The target was dephospho-CoA kinase from an unclassified Lactobacillus, possibly a single domain of it: MSNSEVVGITGGIGTGKSFVASIIRSLGFMVLDSDQIAHRILTCDQNAIDKLCHFFGEGIVKKDGAIDRKALGTLVFGHPDQLEKLNKILDPFLRQTILAELKSAPKPVFIEIPLLYELHYENYVDQVIVVFADDRIALDRIQKRDHLDFATANKKLCAQLPIKEKIKRTKYIVDTTQSNVLEQVIAILQKIDLMKEDKSEMS

The starting binder was a nanobody, numbered here straight along its chain: EVQLVESGGGLVQAGGSLRLSCAASGSISGAEGMGWYRQAPGKQRVVVASIIFGGLIYYSNSVKGRFTISRDNAKNTVYLQMNSLKPEDTAVYYCWLVFPGNRGYWGQGTQVTVSS

Structure prediction before any mutation:
């Protein structure tokens, strides 16, 4: 009996969450993306935009009324106190929108939430898939992807809950350092009863 | 809206071959994933073969080594070459495409029947 209708996908920076999400989508499932939801809030949610403008000034708003993400990024990059203020302002809007989209989405639905455990979204999903890669591999991927030196990449990785702590919180782990990632995803989908095994013979 | 039309199904003796085609009404070159599912009588629809994001190819264990998925972007068509067919392969075969943004499309299906 399946009781899994909402599945969170999380992991650390550089672990390959987007690749796993794309596999799941390719297998016929809806996969929402919390980063895209956040982008829409900064573009279209006038209440969020007004609040950010009040705290960070008009210089973060483009002529069309959307948040200038580059300008906002400049104000908060390297400033932990400003980043914390930004996150406190945005969190209620993001959380409300995520919950509304999960409620209205046809089931089953997956949602990619990078900070799922840090922001306590585990309480709003039925199962969590953690996408894993060893820190050394994740750092190499971040450095190549973002053209960053080791120190900067390591700082980004260390800003999140350690991946080794995330994998302890779920039974469903995808290790992207292995060659069989697709098979791992299939096995998990079968274990949570969202996909049936294709059998060539009766047992 | 993209429409998918499967063809190439039919009745075939065990050990025989069929080639399924899935013609898309639009370009498939931007697809995030594409593939073939099948549904046997009284069973759920299951994945048979898929071309996944990044060019990875999946085959279910029941068809690995016997079936080959391919695509022709110029013809906007996905193929399933089915060799060494068995009675257990009898099913309705469905084509599937998905594009970025959760835009997924199913074909209406084509019947494959494998007699012993």
């Amino acid at each position: 009996m399946s009781n899994s209708e909402v599945v969170g996908i999380t992991g650390g920076i550089g672990t390959g969450k987007s690749f796993v999400a794309s596999i799941i989508r390719s297998l016929g499932f809806m996969v929402l993306d919390s980063d895209q939801i956040a982008h829409r809030i900064l573009t279209c949610d006038q209440n969020a935009i007004d609040k950010l403008c009040h705290f960070f000034g008009e210089g973060i708003v483009k002529k069309d009324g959307a948040i200038d993400r580059k300008a906002l990024g400049t104000l908060v990059f390297g400033h932990p106190d400003q980043l914390e203020k930004l996150n406190k302002i945005l969190d209620p809007f993001l959380r409300q929108t995520i919950l509304a989209e999960l409620k209205s989405a046809p089931k089953p639905v997956f949602i990619e939430i990078p900070l799922l455990y840090e922001l306590h979204y585990e309480n709003y999903v039925d199962q969590v898939i953690v996408v894993f890669a060893d820190d050394r591999i994740a750092l190499d991927r971040i450095q190549k992807r973002d053209h960053l030196d080791f120190a900067t990449a390591n700082k980004k990785l260390c800003a999140q809950l350690p991946i080794k702590e995330k994998i302890k919180r779920t039974k469903y782990i995808v290790d992207t350092t292995q060659s069989n990632v697709l098979e791992q995803v299939i096995a998990i989908l079968q274990k949570i009863d969202l996909m049936k095994e294709d059998k060539s013979e009766m047992s | 809206e993209v429409q998918l039309v499967e063809s190439g199904g039919g009745l075939v003796q065990a050990g025989g071959s069929l080639r399924l085609s899935c013609a898309a009404s639009g370009s498939i070159s931007g697809a995030e994933g594409m593939g073939w599912y099948r549904q046997a009588p009284g069973k759920q629809r299951v994945v048979v073969a898929s071309i996944i994001f990044g060019g990875l190819i999946y085959y279910s264990n029941s068809v690995k080594g016997r079936f080959t998925i391919s695509r022709d972007n110029a013809k906007n068509t996905v193929y399933l070459q089915m060799n060494s067919l068995k009675p257990e392969d009898t099913a309705v075969y469905y084509c599937w495409l998905v594009f970025p943004g959760n835009r997924g499309y199913w074909g209406q299906g084509t019947q494959v029947t494998v007699s012993s």

The site lay on the target's helix carrying F19, S22, I23, R25, S26 and L27, and the stretch from G28 to V31 just after it. It also took in L182 and I186 on another helix, and a loop running from M195 to E201. Every structure and binding effect below was computed, not measured. Each mutant carried one replacement in the nanobody and was compared with the baseline, the best design up to that point.

## Mutant 1: S50G

S50, in CDR2, only grazed the target's S26. The affinity prediction for S50G was a large improvement over the baseline.

Glycine made no lasting contact. Elsewhere, the binder's L56 reached the target's I23, while its E32 lost a backbone hydrogen bond to S26. Removing the side chain may have let CDR2 settle against the helix. S50G became the baseline.

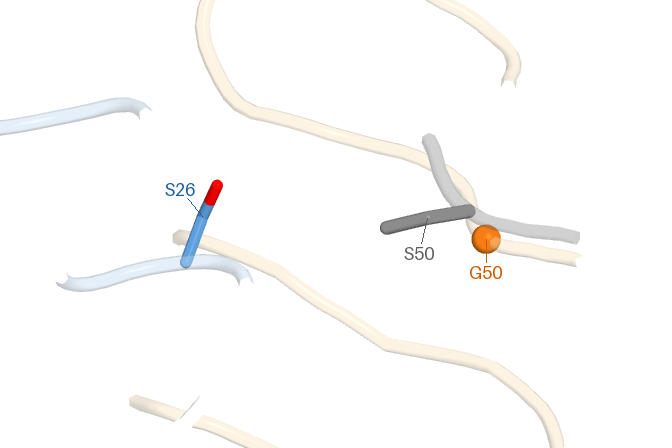
S50G beside the target's S26, with the old side chain in gray, the new one in orange and the target's residues in blue. Only one of the repeated predictions is pictured each time, with dashes for its possible hydrogen bonds; the discussion ignores those that don't recur across predictions.

## Mutant 2: V98R

V98, in CDR3, rested against the target's R25. Binding-wise, V98R was predicted to be severely impaired.

No reliable complex emerged. A long, positive side chain beside another arginine probably brought both crowding and repulsion, so valine stayed.

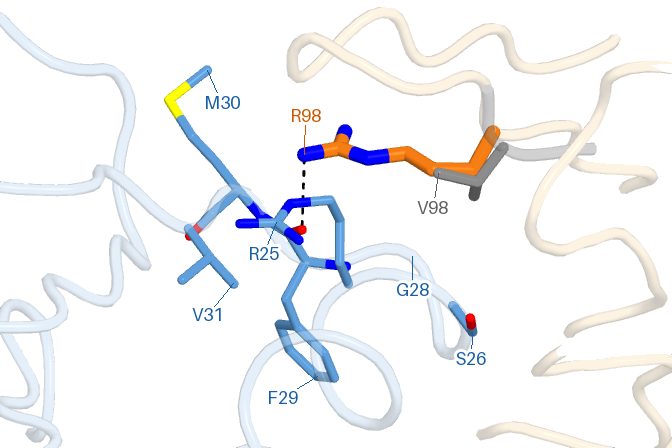
V98R with the target's R25, S26 and G28 to V31.

## Mutant 3: G33E

G33, in CDR1, brushed the target's S26. Built from the baseline, G33E was computed to be a much weaker binder.

Its placement on the target was uncertain. Glycine fits where other residues cannot, and there may have been no room for glutamate so near the helix.

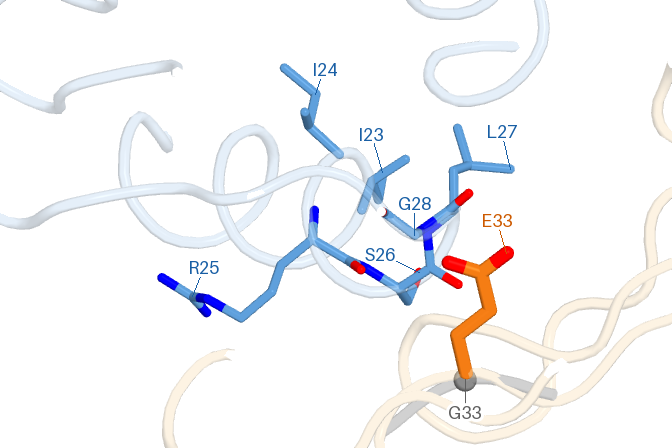
G33E laid onto the baseline's pose, with target residues I23 to G28.

## Mutant 4: Y58V

Y58, in CDR2, lay against the target's L182 and I186. Predicted affinity for Y58V showed a steep decline from the baseline.

The mutant had no convincing binding position. Valine is hydrophobic, but it was probably too short to cover this greasy patch as the tyrosine ring had.

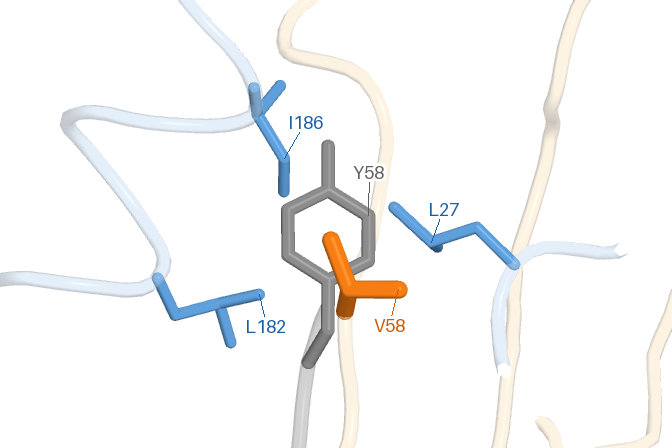
Y58V with the target's L27, L182 and I186.

## Mutant 5: I52V

I52, in CDR2, sat among the target's I23, L27 and L182. In the modelling, I52V improved binding.

Valine kept L27 and L182 but let go of I23, which the binder's F53 picked up. The binder's E32 and N102 gained packing against the target's S26 and R25 respectively, while Y58 lost L182. Trimming one methyl group may have let the surrounding loops fit more snugly. I52V joined S50G in the baseline.

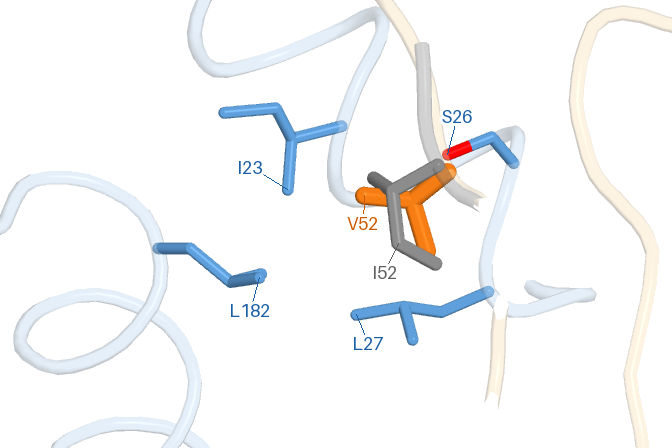
I52V with the target's I23, S26, L27 and L182.

## Mutant 6: F53L

F53, in CDR2, covered the target's F19, S22 and I23 and made a backbone hydrogen bond to S26. Toward the target, F53L was predicted to be far weaker than the baseline.

Leucine touched the same patch but lost the hydrogen bond. The binder's V52 gained the target's S26, but in CDR3, V98 lost S26 and N102 lost its packing against R25. Losing these contacts with no new polar bond in return may explain the drop.

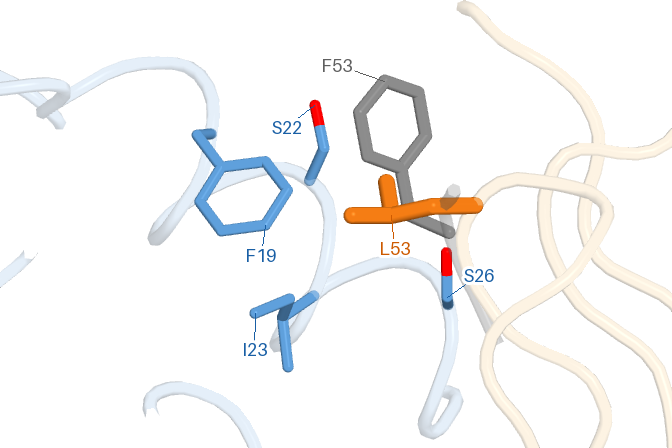
F53L with the target's F19, S22, I23 and S26.

## Mutant 7: M34H

M34, in CDR1, had only a glancing contact with the target's S26. The affinity prediction for M34H showed no real departure from the baseline.

Histidine made no persistent contact, though the binder's V52 gained one with S26. This position seemed to contribute little directly, and methionine was kept.

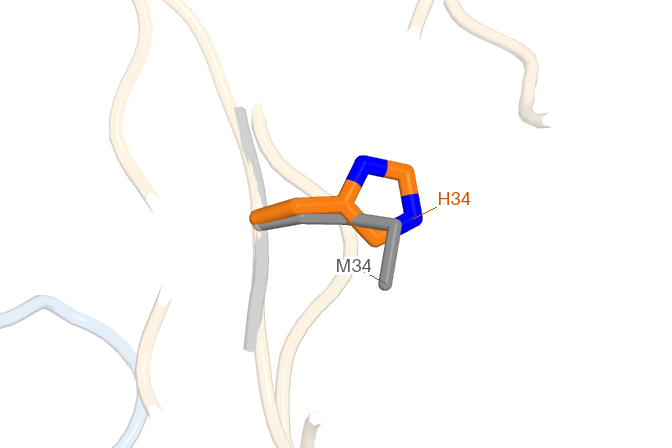
M34H, with no target residue close enough to be drawn.

## Mutant 8: L56S

L56, in CDR2, leaned on the target's L182. With L56S, predicted binding was badly impaired.

The complex could not be modelled with confidence. Small, polar serine probably left L182 without its hydrophobic cover.

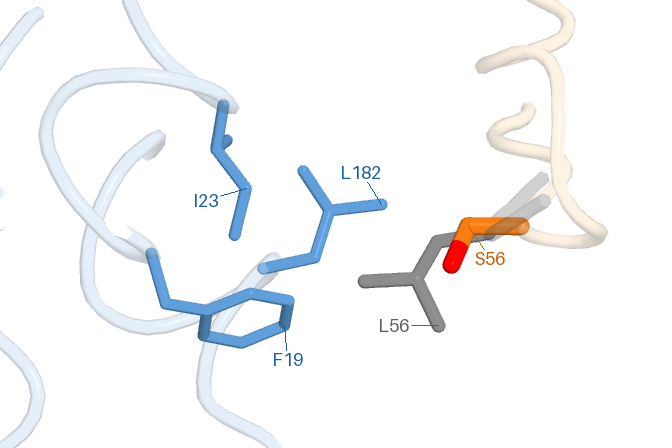
L56S laid onto the baseline's pose, with the target's F19, I23 and L182.

## Mutant 9: Y58S

In the current baseline, Y58 spanned the target's I186 and M195. The Y58S variant was computed to be the weaker binder by a wide margin.

As with valine, no dependable pose appeared. A small polar residue and a small hydrophobic one had now fared alike, suggesting that the ring's reach mattered.

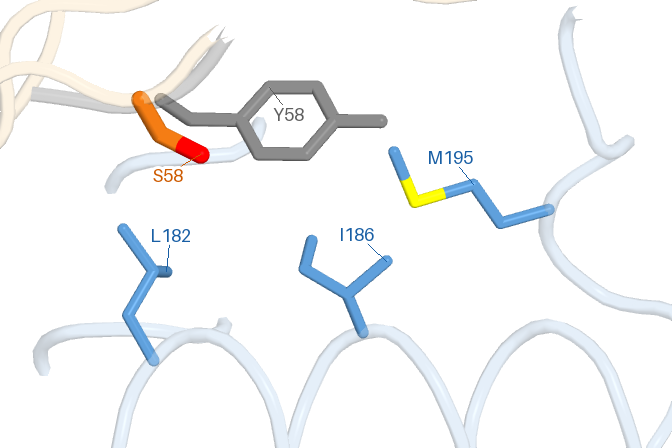
Y58S laid onto the baseline's pose, with the target's L182, I186 and M195.

## Mutant 10: W96S

W96, in CDR3, pressed against the target's L27 and hydrogen-bonded to the backbone of S26. Expected affinity for W96S fell far below the baseline.

The mutant's position on the target was unresolved. Tryptophan combines a broad nonpolar face with a hydrogen-bond donor, and serine was probably too small to do either job at the end of the helix.

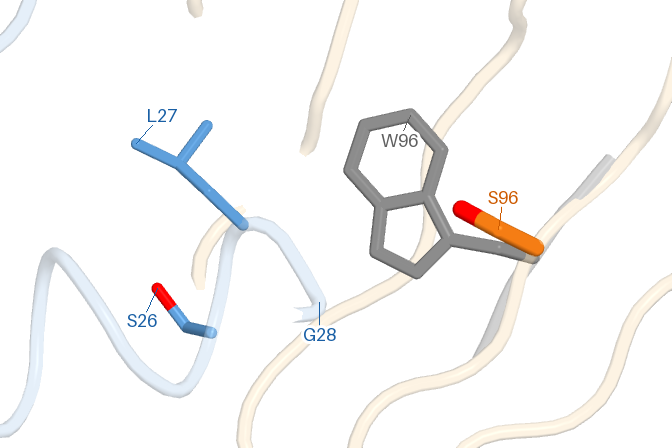
W96S laid onto the baseline's pose, with the target's S26, L27 and G28.

## Mutant 11: G33N

G33, still just skimming the target's S26, was next replaced with asparagine. Binding-wise, G33N was predicted to be much worse.

Again there was no trustworthy complex. Asparagine is neutral, so charge alone was unlikely to explain the trouble here. Lack of space, or a need for glycine's flexible backbone, fitted better.

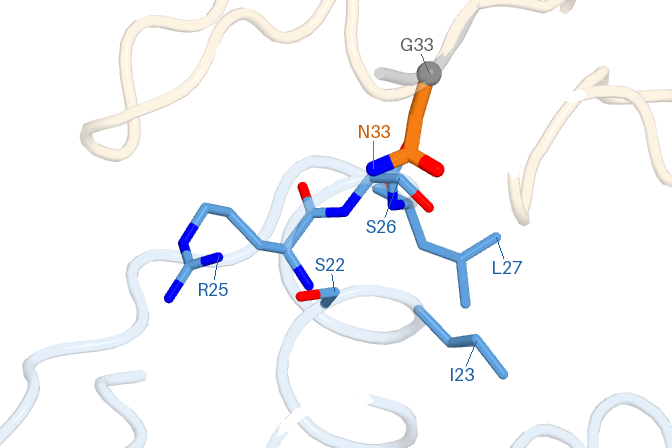
G33N laid onto the baseline's pose, with the target's S22, I23 and R25 to L27.

## Mutant 12: N102V

N102, in CDR3, touched the target's R25 and M30 and formed hydrogen bonds with R25 and the backbone of V31. N102V came out as a far weaker binder in the prediction.

Valine kept only a faint contact with R25. The binder's E32 also lost the target's S26, and Y58 lost M195. With no polar group, valine could not reproduce the amide's hydrogen bonds, which was the likely cost.

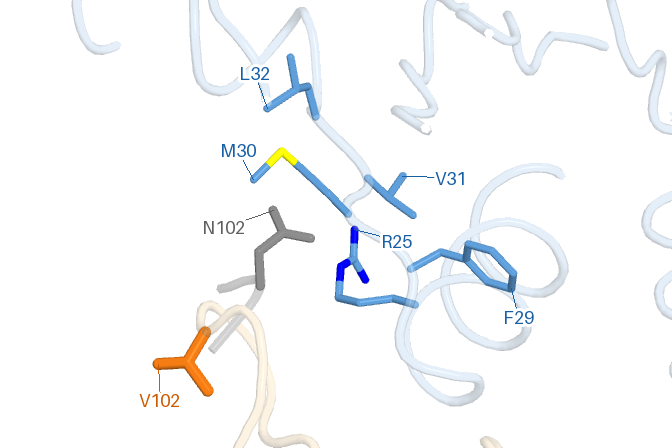
N102V with the target's R25 and F29 to L32.

## Mutant 13: E32N

E32, in CDR1, formed a salt bridge with the target's R25 and rested on S26. The affinity prediction for E32N was a sharp decline from the baseline.

Asparagine merely brushed S26, and the salt bridge was gone. The binder's L56 and Y58 gained the target's F19 and L182 respectively, but Y58 lost M195, V98 lost R25, and S62 lost its packing against D198. Glutamate's charge, length or both probably helped anchor this side of the interface.

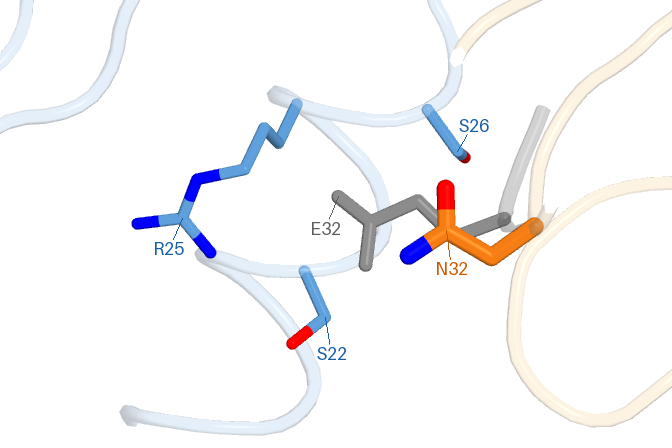
E32N with the target's S22, R25 and S26.

## Mutant 14: G33D

Here aspartate replaced G33, at its light contact with the target's S26. Modelled binding for G33D was heavily impaired.

No credible pose was found. Even with the target's positive R25 nearby, neither acidic residue had helped, consistent with a spot too tight for these side chains.

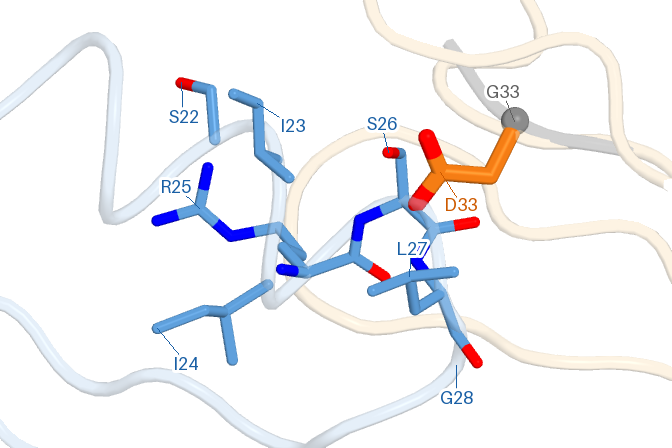
G33D laid onto the baseline's pose, with target residues S22 to G28.

## Mutant 15: F53T

Threonine replaced F53, which lay over the target's F19, S22 and I23 and had a backbone hydrogen bond to S26. F53T was predicted to be neither stronger nor weaker than the baseline.

Threonine kept the patch and exchanged the S26 bond for hydrogen bonds to S22 and to the backbone of S22 and I23. The binder's E32 shifted from S26 to S22, forming a hydrogen bond there, and V52 gained S26. These polar contacts, which leucine had not made, may have offset the missing ring. Phenylalanine stayed.

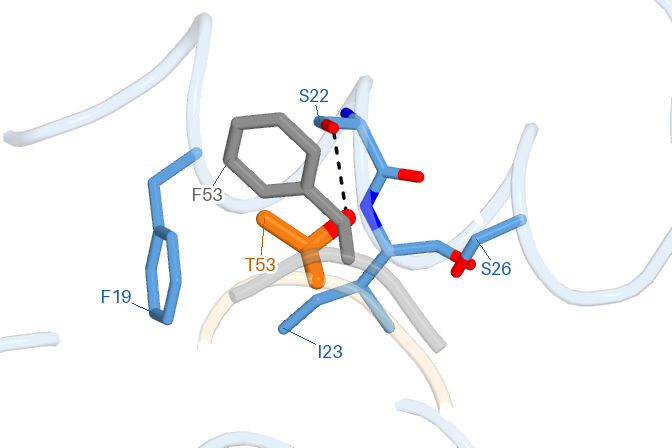
F53T with the target's F19, S22, I23 and S26.

## Mutant 16: F53Y

F53Y added a hydroxyl to the ring that covered the target's F19, S22 and I23. Computed affinity stayed about level with the baseline.

Tyrosine preserved those contacts and the backbone hydrogen bond to S26. Its hydroxyl found no partner on the target and apparently added little, so the replacement was not carried forward.

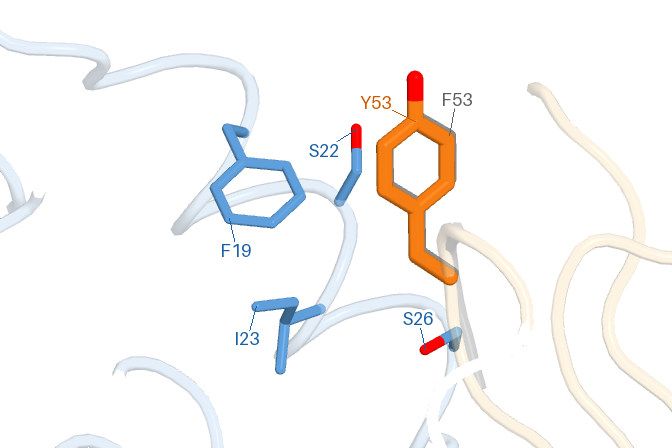
F53Y with the target's F19, S22, I23 and S26.

## Mutant 17: N102Q

N102Q lengthened, by one carbon, the side chain that engaged the target's R25, M30 and V31. Predicted binding was greatly impaired.

Glutamine held no stable contact with the target, and the binder's Y58 lost M195. Together with valine, this suggested that the position needed an amide at just the right distance.

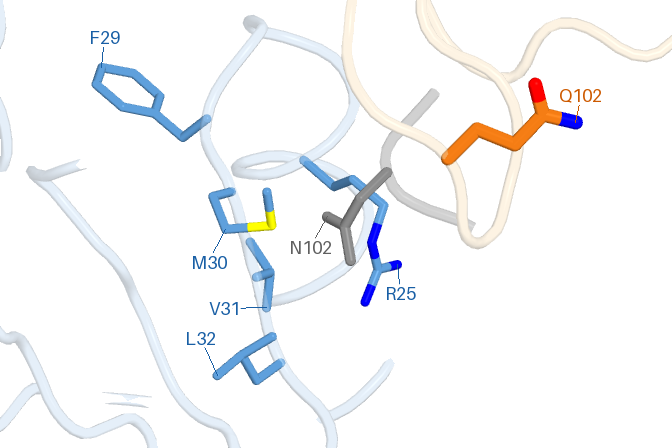
N102Q with the target's R25 and F29 to L32.

## Mutant 18: V52G

V52 nestled against the target's L27 and L182. Built from the baseline, V52G was predicted to be the weaker binder.

The nanobody took a different pose, with a backbone-to-backbone hydrogen bond between G52 and the target's S26. Shortening isoleucine had helped, but removing the side chain probably gave up too much hydrophobic contact.

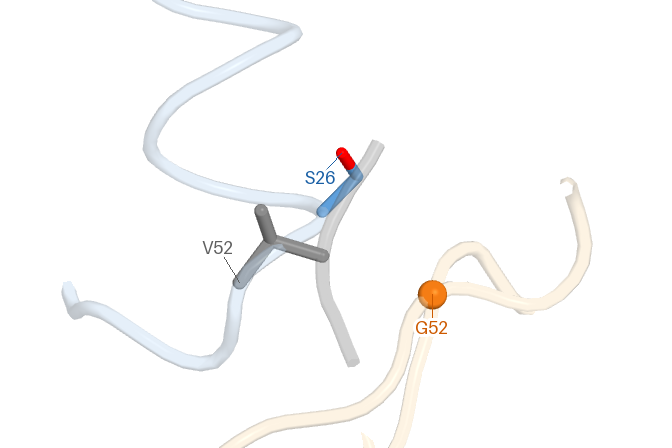
V52G with the target's S26, the old binder laid onto the new pose.

## What the target wants

The best design carried S50G and I52V and was predicted to bind far better than the start, with moderate confidence in its modelled interface: EVQLVESGGGLVQAGGSLRLSCAASGSISGAEGMGWYRQAPGKQRVVVAGIVFGGLIYYSNSVKGRFTISRDNAKNTVYLQMNSLKPEDTAVYYCWLVFPGNRGYWGQGTQVTVSS

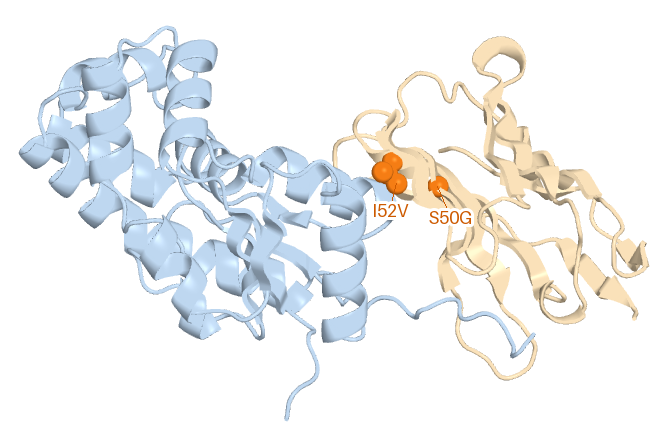
The whole final complex, with the target in pale blue, the binder in pale orange and the replacements S50G and I52V as orange spheres.

Near the target's S26, the predictions favored a close fit: glycine at binder positions 33 and 50, and tryptophan at 96 to cover L27 and bond to the helix backbone. Around the target's R25, they favored glutamate at 32 for the salt bridge, compact valine at 98, and asparagine at 102 to reach the backbone of V31.

The hydrophobic surface formed by the target's L27, L182, I186 and M195 was best served by valine at 52, leucine at 56 and tyrosine at 58. Position 53, over F19, S22 and I23, accepted either an aromatic ring or a hydrogen-bonding threonine. The binder's framework also met the target's K196, D198 and E201, including salt bridges from R38 to D198 and K43 to E201, but those positions were never varied.

The predictions argued against adding a side chain at 33, placing arginine at 98, using leucine at 53, or stripping the hydrophobic bulk from 52, 56, 58 or 96. They also disfavored losing the charge and reach of E32, and even a conservative lengthening of N102.